Side-chain changes in a nanobody against an AraC/XylS-type domain

The starting design was a nanobody modelled against the helices and C-terminal tail of an AraC/XylS-type helix-turn-helix domain-containing protein from Hyphomicrobiales. Structures and outcomes alike were computed from modelled interfaces, not measured.

Target sequence: MSLRSFTRHFKKKTGTTFTQRLLNHRLAAAQRLLETSSCSIEQVADLAGFGSTVSLRQHFTRAFSISPASYRRQFKSSPISEAA

Starting nanobody: QVQLQESGGGLVQAGGSLRLSCAASERLSDIWSMGWFRQGPGKEREFAAAILLLLGSTYYADSVKGRFTISRDNDKNTVYLQMNSLKPDDTAVYYCAAVKRVNSPFPYRESEYDYWGQGTQVTVSS

Predicted starting complex, target first:
């Protein structure tokens, strides 16, 4: 099965593309790393599967309207904790 | 369009436990985040707990951390709030909320949620 055929089949079954689902997983992984670790933005990009800090910033800012660094700073100053 | 139905509220004595349920009209795999907000008498509505459904990350207000646990059952399209060691200050209407699209990384902000249940009353007597 070609990548194009798989992507069309996946979207047909799930209402979104495989590429978009993969991006959402990477965004969620990046968000969790920014919340729970002191990894540099470069390490976050690598560990979350973006391949570069440019790619991470572009997709993260497009999705969340905030940069990864600003998000980390704002999250760590909030009265909210991750996981019980 | 996501419809949310809360249940499990009621009257309980301090130190007791309740489990709230929120059934969604869609599969949880199609929802980005679900959360619980509460509004006590004479107070603003405030965040209690949330779950990002893709990876299962959970978030808690400091006031409920260690006492409340958010969880899910994908087969039932339902999210739960287990509330233990309840206090009179936990008395509130508890609202379930959901959002389908990635809009913000802040699951504790009620402005990020598009769909809301009608609420369920929890009353904790001393």
């Amino acid at each position: 099965m070609s990548l194009r055929s798989f992507t069309r089949h996946f979207k047909k079954k799930t209402g979104t593309t495989f590429t978009q689902r993969l991006l959402n997983h990477r965004l969620a992984a990046a968000q969790r790393l920014l919340e729970t670790s002191s990894c540099s933005i470069e390490q976050v990009a690598d560990l979350a599967g973006f391949g570069s800090t440019v790619s991470l910033r572009q997709h993260f800012t497009r999705a969340f309207s905030i940069s990864p660094a600003s998000y980390r700073r704002q999250f760590k100053s909030s009265p909210i904790s991750e996981a019980a | 369009q996501v419809q949310l139905q809360e249940s499990g509220g009621g009257l309980v004595q301090a130190g007791g436990s309740l489990r709230l349920s929120c059934a969604a009209s869609e599969r949880l795999s199609d929802i980005w985040s679900m959360g619980w907000f509460r509004q006590g008498p004479g107070k603003e509505r405030e965040f209690a707990a949330a779950i990002l459904l893709l990876l299962g990350s959970t978030y808690y207000a400091d006031s409920v951390k260690g006492r409340f646990t958010i969880s899910r059952d994908n087969d039932k399209n339902t999210v739960y709030l287990q509330m233990n060691s309840l206090k009179p200050d936990d008395t509130a209407v508890y609202y379930c909320a959901a959002v389908k699209r990635v809009n913000s990384p802040f699951p504790y902000r009620e402005s990020e949620y598009d769909y809301w249940g009608q609420g369920t009353q929890v009353t904790v007597s001393s």

Residues are numbered sequentially along each chain, not by an antibody scheme. The binder's CDR1 reached target Arg21, while CDR2 lay along the helix bearing Asn24, Ala28 and Glu35. CDR3 covered target Phe64, Ile66 and Tyr71, and framework residues met the tail around Ile80. Each mutant of the nanobody was compared with the parent, meaning the best design up to that point.

The first mutant, p.Tyr108Thr, changed a CDR3 residue that rested against target Ser78 and Ile80. It was predicted to be damaging. No reliable binding arrangement emerged, perhaps because threonine was too short to reach the tail.

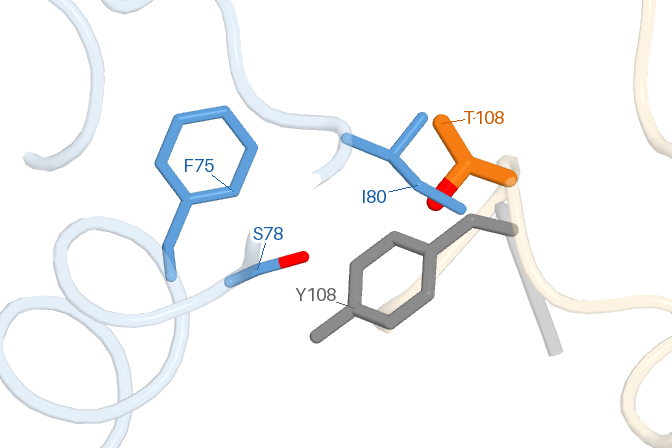
The p.Tyr108Thr site near target Phe75, Ser78 and Ile80, with the old side chain gray, the new one orange and target residues blue. Each close-up shows one of several predicted models, with close polar atoms joined by dashes; a bond that most other predictions lack is treated as absent in the text.

In p.Asp30Tyr+p.Pro105Tyr, the original aspartate formed a salt bridge with target Arg21. The proline lay against target Gln31, Phe64, Ile66 and Tyr71, its backbone hydrogen-bonding to Gln31 and Tyr71. The pair was predicted to be damaging, and placement became uncertain. Losing either the charge or the compact ring could have been responsible.

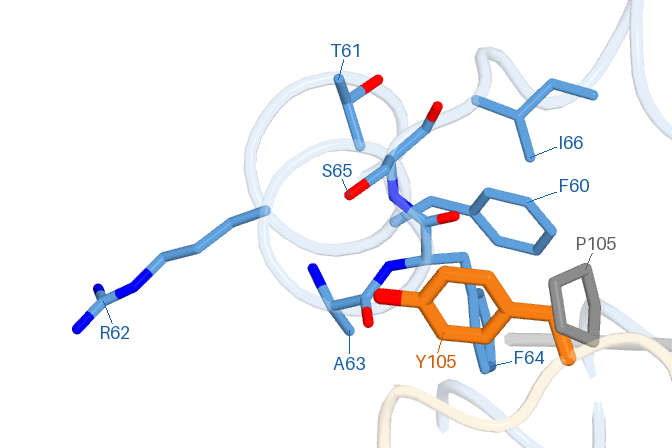
The p.Pro105Tyr mutation, overlaid on the parent's pose near target Ala63, Phe64 and Ile66.

The mutant p.Ser29Lys+p.Pro105Asn replaced the same proline and a CDR1 serine whose backbone bonded to target Arg21. The prediction was a damaging effect, without a dependable pose. Lysine may have repelled the arginine, or asparagine may have suited the nonpolar patch poorly.

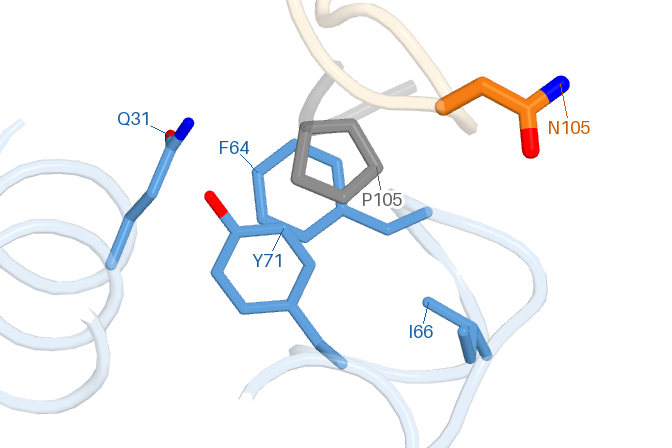
The p.Pro105Asn mutation, overlaid on the parent's pose beside target Gln31, Phe64, Ile66 and Tyr71.

Binder Phe106, which contacted target Ile66, Tyr71 and Gln74, was changed in p.Phe106Val. This was predicted to be damaging, and the model could not settle on a complex. Valine probably covered too little of the surface that the ring had occupied.

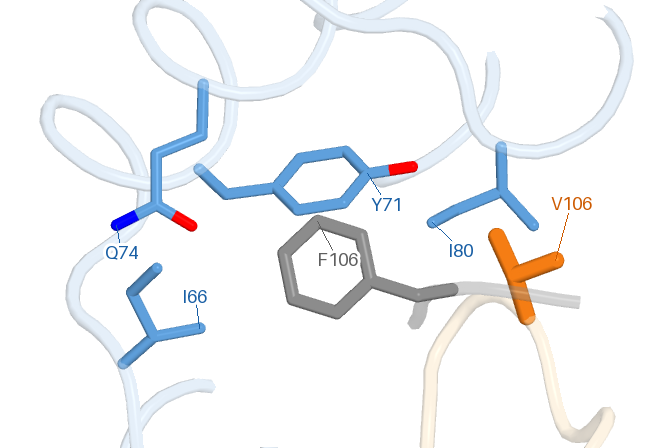
The p.Phe106Val site with target Ile66, Tyr71, Gln74 and Ile80.

The mutation p.Ile31Asp altered a CDR1 residue with no consistent target contact. It was predicted to be advantageous, and the mutant became the parent. The aspartate made no lasting contact either, but binder Asn103 now touched target Ala28 and hydrogen-bonded to Gln31 and the Asn24 backbone. Binder Trp32 left target Asn24 and Ala28, and binder Leu55 left Ala29. The benefit seemed indirect, possibly a resettling of the loops.

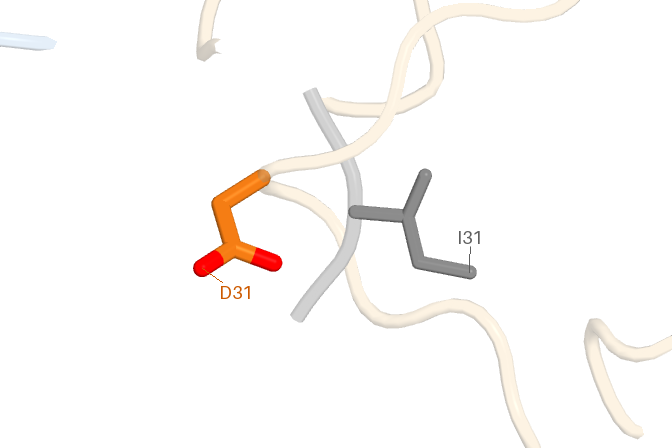
The p.Ile31Asp site, with no target residue near enough to draw.

Next, p.Leu54His+p.Phe106Trp replaced a CDR2 leucine lying against target Asn24 and His25, along with the ring beside Tyr71. Together they were predicted to be severely damaging, and gave no trustworthy pose. Histidine may have been too polar, or tryptophan too large.

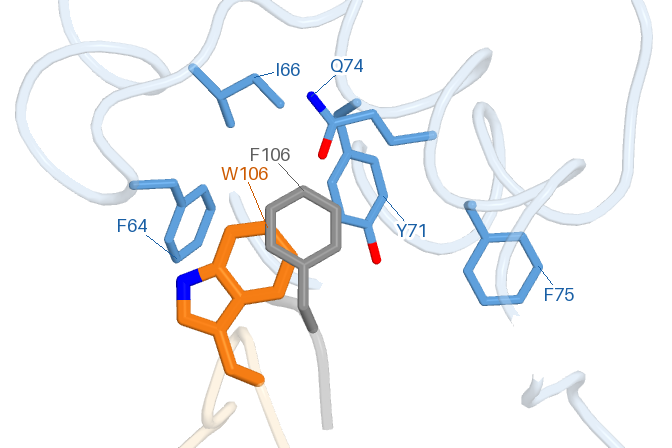
The p.Phe106Trp site among target Phe64, Ile66, Tyr71, Gln74 and Phe75.

In this parent, binder Val102 touched target Asn24, and p.Val102Leu lengthened it. The change was predicted to be damaging. No convincing complex formed, suggesting limited room or a loop that favored valine's branching near the backbone.

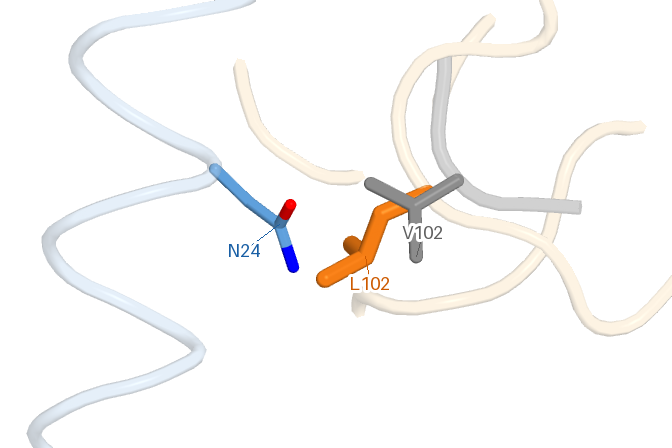
The p.Val102Leu site beside target Asn24.

The mutation p.Leu55Asp put a charge in place of a CDR2 leucine that rested on target Ala28. Predicted to be strongly advantageous, it was carried forward. Asp55 formed a salt bridge with target Arg32, which also gained packing from binder Ser57 and a hydrogen bond from Tyr59. Along the tail, binder Tyr108 gained target Pro79, while backbone bonds to Ser81 and Ala83 disappeared. Pairing with the arginine plausibly outweighed the small hydrophobic contact given up.

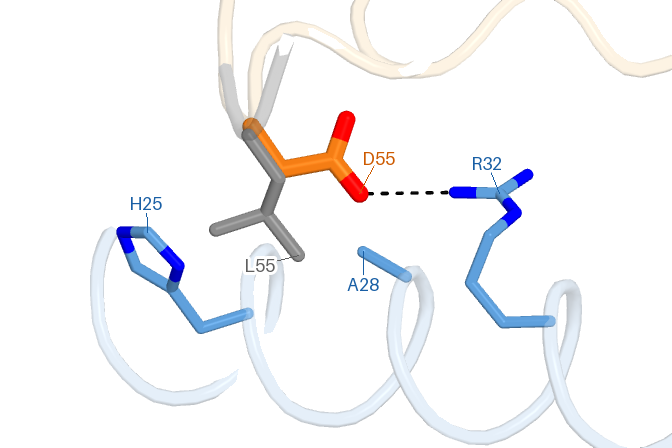
The p.Leu55Asp site with target His25, Ala28 and Arg32.

Binder Tyr59 hydrogen-bonded to target Arg32 and Glu35 and lay against Glu35, Phe75 and Ile80. Shortening it in p.Tyr59Thr was predicted to be severely damaging, and left the pose unresolved. Threonine retained a hydroxyl but probably lacked the reach and broad face to serve those partners.

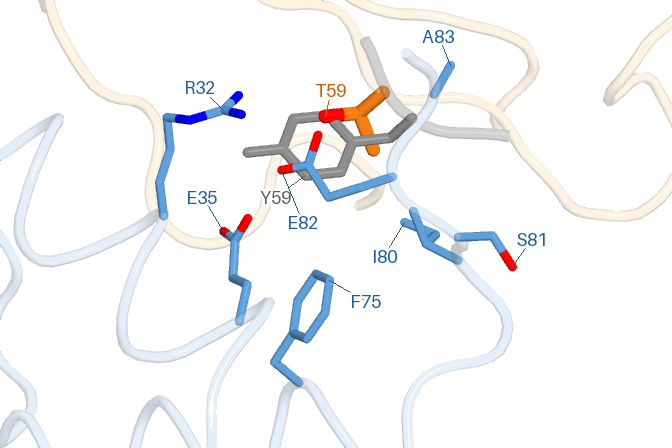
The p.Tyr59Thr site near target Arg32, Glu35, Phe75 and Ile80.

The mutant p.Trp32Tyr+p.Asp55Leu changed a CDR1 tryptophan that no longer had a regular contact and the aspartate paired with target Arg32. A severely damaging effect was predicted. Tyr32 found no stable partner, Leu55 returned to target Ala28, and binder Ser57 and Tyr59 lost Arg32. This fitted the earlier benefit of aspartate, although the tyrosine may also have contributed.

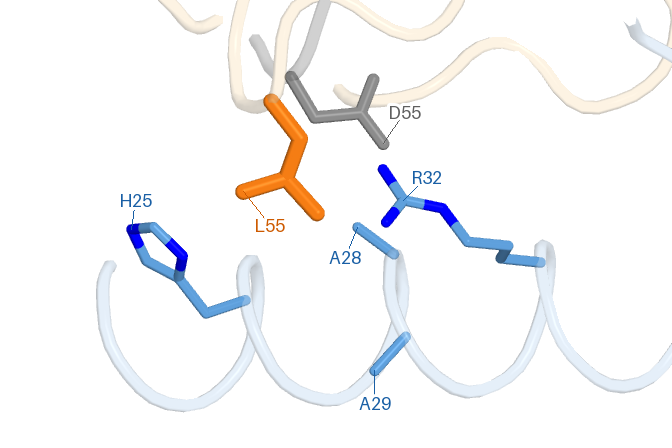
The p.Asp55Leu site with target His25, Ala28, Ala29 and Arg32.

In p.Arg101Phe, the CDR3 arginine being replaced hydrogen-bonded to the backbone of target Ala63. The mutation was predicted to be highly damaging, with no credible pose. Phenylalanine could not supply that bond, though the arginine may also have supported the loop itself.

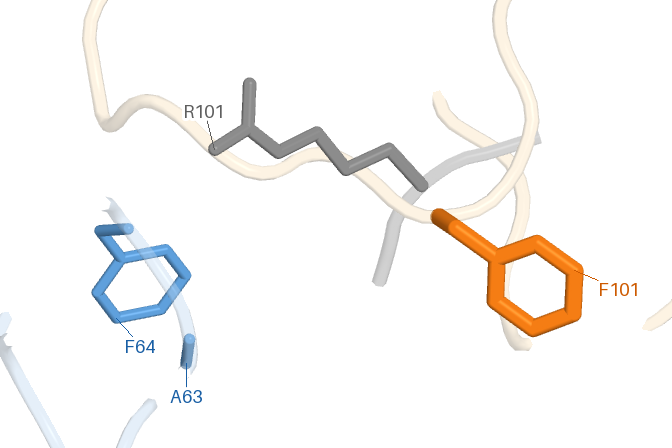
The p.Arg101Phe mutation, overlaid on the parent's pose near target Ala63 and Phe64.

The pair p.Leu54Val+p.Asn103Arg altered the leucine against target Asn24 and His25, and an asparagine that bonded to Asn24 and Gln31 while touching Ala28 and Phe64. It was predicted to be severely damaging, and docking became unreliable. Valine may have fallen short of the helix, or arginine may have crowded it.

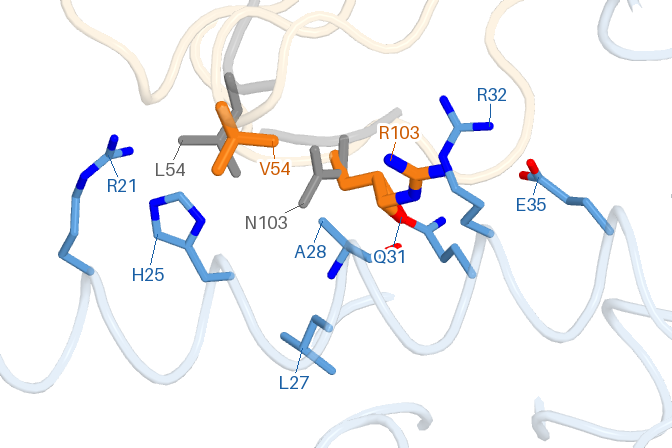
The p.Leu54Val and p.Asn103Arg sites near target His25, Leu27, Ala28, Gln31 and Arg32.

The same asparagine was changed in p.Asn103His+p.Ser104Thr, together with a serine that only grazed target Gln31. The combination was predicted to be advantageous and became the parent. His103 nestled against target Asn24, Leu27, Ala63 and Phe64, and the Thr104 backbone bonded to Gln31. Binder Phe106 took over the backbone bond to target Tyr71 from Pro105. Both Phe106 and Tyr108 reached target Phe75, with Tyr108 leaving Pro79. The flat imidazole may have filled its site better, or threonine may have steadied the loop; neither was tested alone.

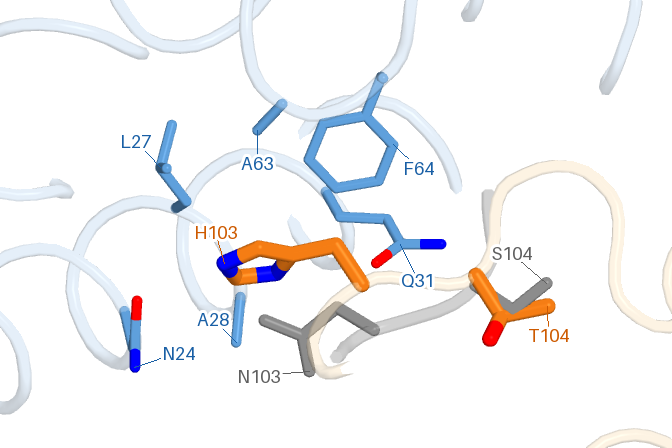
The p.Asn103His and p.Ser104Thr sites with target Asn24, Leu27, Gln31, Ala63 and Phe64.

The mutant p.Tyr59Thr+p.Val102Leu changed the tyrosine, now contacting target Glu35 and Phe75, and the valine beside Asn24. It was predicted to be severely damaging. No firm pose was found, consistent with each mutation's separate effect on an earlier parent.

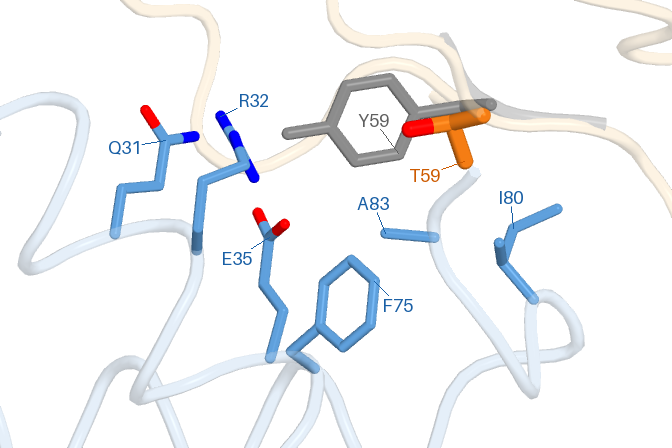
The p.Tyr59Thr mutation, overlaid on the parent's pose near target Arg32, Glu35, Phe75 and Ile80.

In p.Leu52Arg+p.Arg101Phe, the CDR2 leucine merely brushed target Gln31, and the arginine by now had no persistent target contact. The pair was predicted to be highly damaging. Nevertheless, Arg52 touched target Ala28, hydrogen-bonded to Gln31 and formed a salt bridge with Glu35. Phe101 lay against target Asn24, Leu27, Ala28, Gln31 and Phe64, and further tail contacts appeared. However, binder Val102 and His103 lost Asn24, and His103 lost Leu27, so the new contacts may have displaced a better CDR3 fit.

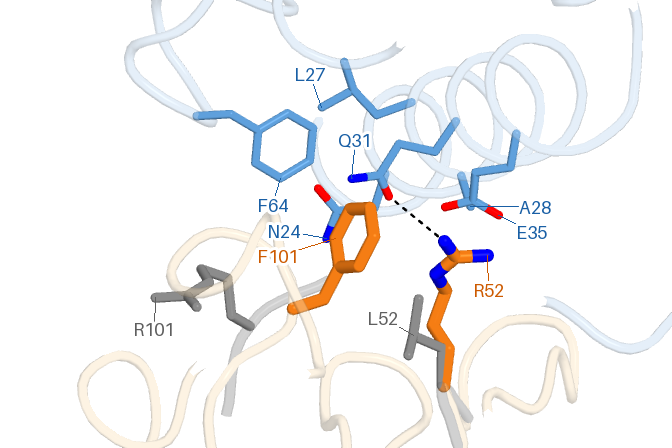
The p.Leu52Arg and p.Arg101Phe sites near target Asn24, Leu27, Gln31, Glu35 and Phe64, with the parent overlaid on the mutant's pose.

The mutation p.Arg101Phe was then made alone in this parent, where the arginine lacked a regular target partner. Again it was predicted to be severely damaging, and the pose was uncertain. Interface contacts did not explain this result; a role for arginine in shaping CDR3 would fit every mutant at this position.

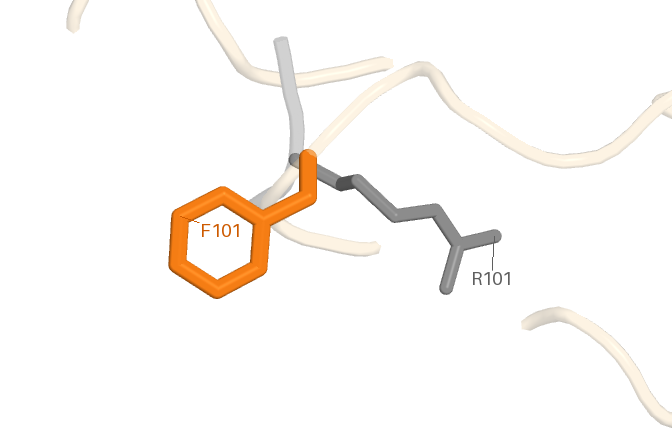
The p.Arg101Phe mutation, overlaid on the parent's pose with no target residue near enough to draw.

The mutant p.Thr104Ser+p.Pro105Trp replaced the threonine whose backbone bonded to target Gln31 and the proline resting on Phe64 and Tyr71. The predicted effect was severely damaging, with no well-defined complex. Tryptophan may have been too bulky, but every replacement of Pro105 came with another mutation, so its share remained unknown.

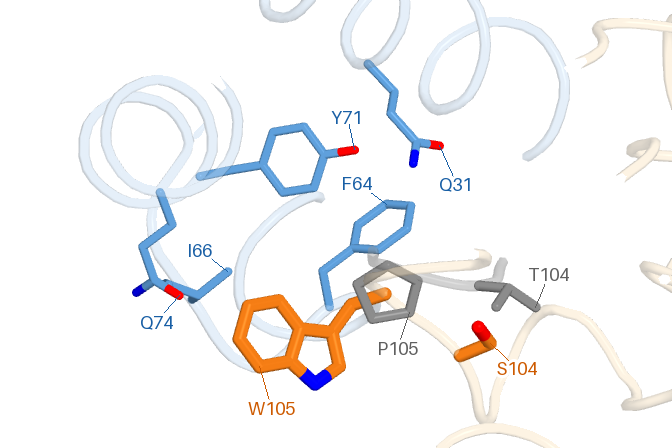
The p.Thr104Ser and p.Pro105Trp sites with target Gln31, Phe64, Ile66, Tyr71 and Gln74.

The best design overall was p.Ile31Asp+p.Leu55Asp+p.Asn103His+p.Ser104Thr. It had a confidently modelled interface and was predicted to bind far better than the start.

Final nanobody: QVQLQESGGGLVQAGGSLRLSCAASERLSDDWSMGWFRQGPGKEREFAAAILLLDGSTYYADSVKGRFTISRDNDKNTVYLQMNSLKPDDTAVYYCAAVKRVHTPFPYRESEYDYWGQGTQVTVSS

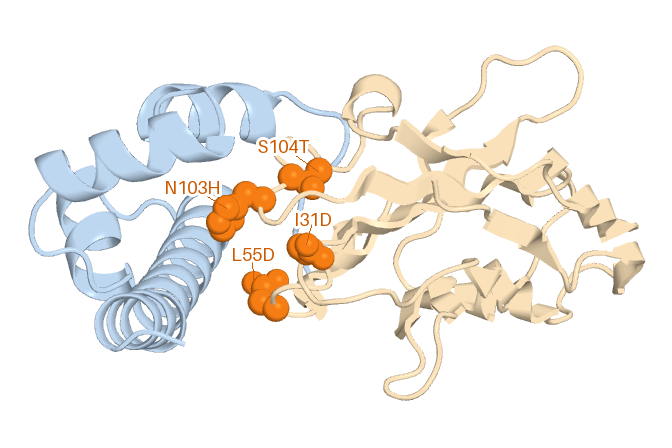
The final complex, with the target pale blue, the binder pale orange and side chains differing from the start as orange spheres.

For this target, the predictions favored a close-fitting CDR3, with His103 and Thr104 together against target Leu27, Gln31 and Phe64, followed by a compact Pro105. They favored aromatic rings at binder positions 106 and 108, facing target Tyr71, Phe75 and Ile80, and tyrosine at 59 to span Glu35 and Phe75. Binder Leu54 and Val102 covered target Asn24, and Arg109 bonded to Gln74. Aspartate was preferred at binder position 31, away from the target, and at 55, near target Arg32, although that salt bridge was not among the final model's steady contacts. The predictions argued against shrinking the aromatic residues, lengthening Val102 or exchanging Arg101 for phenylalanine and, less conclusively, against replacing Leu54 or Pro105.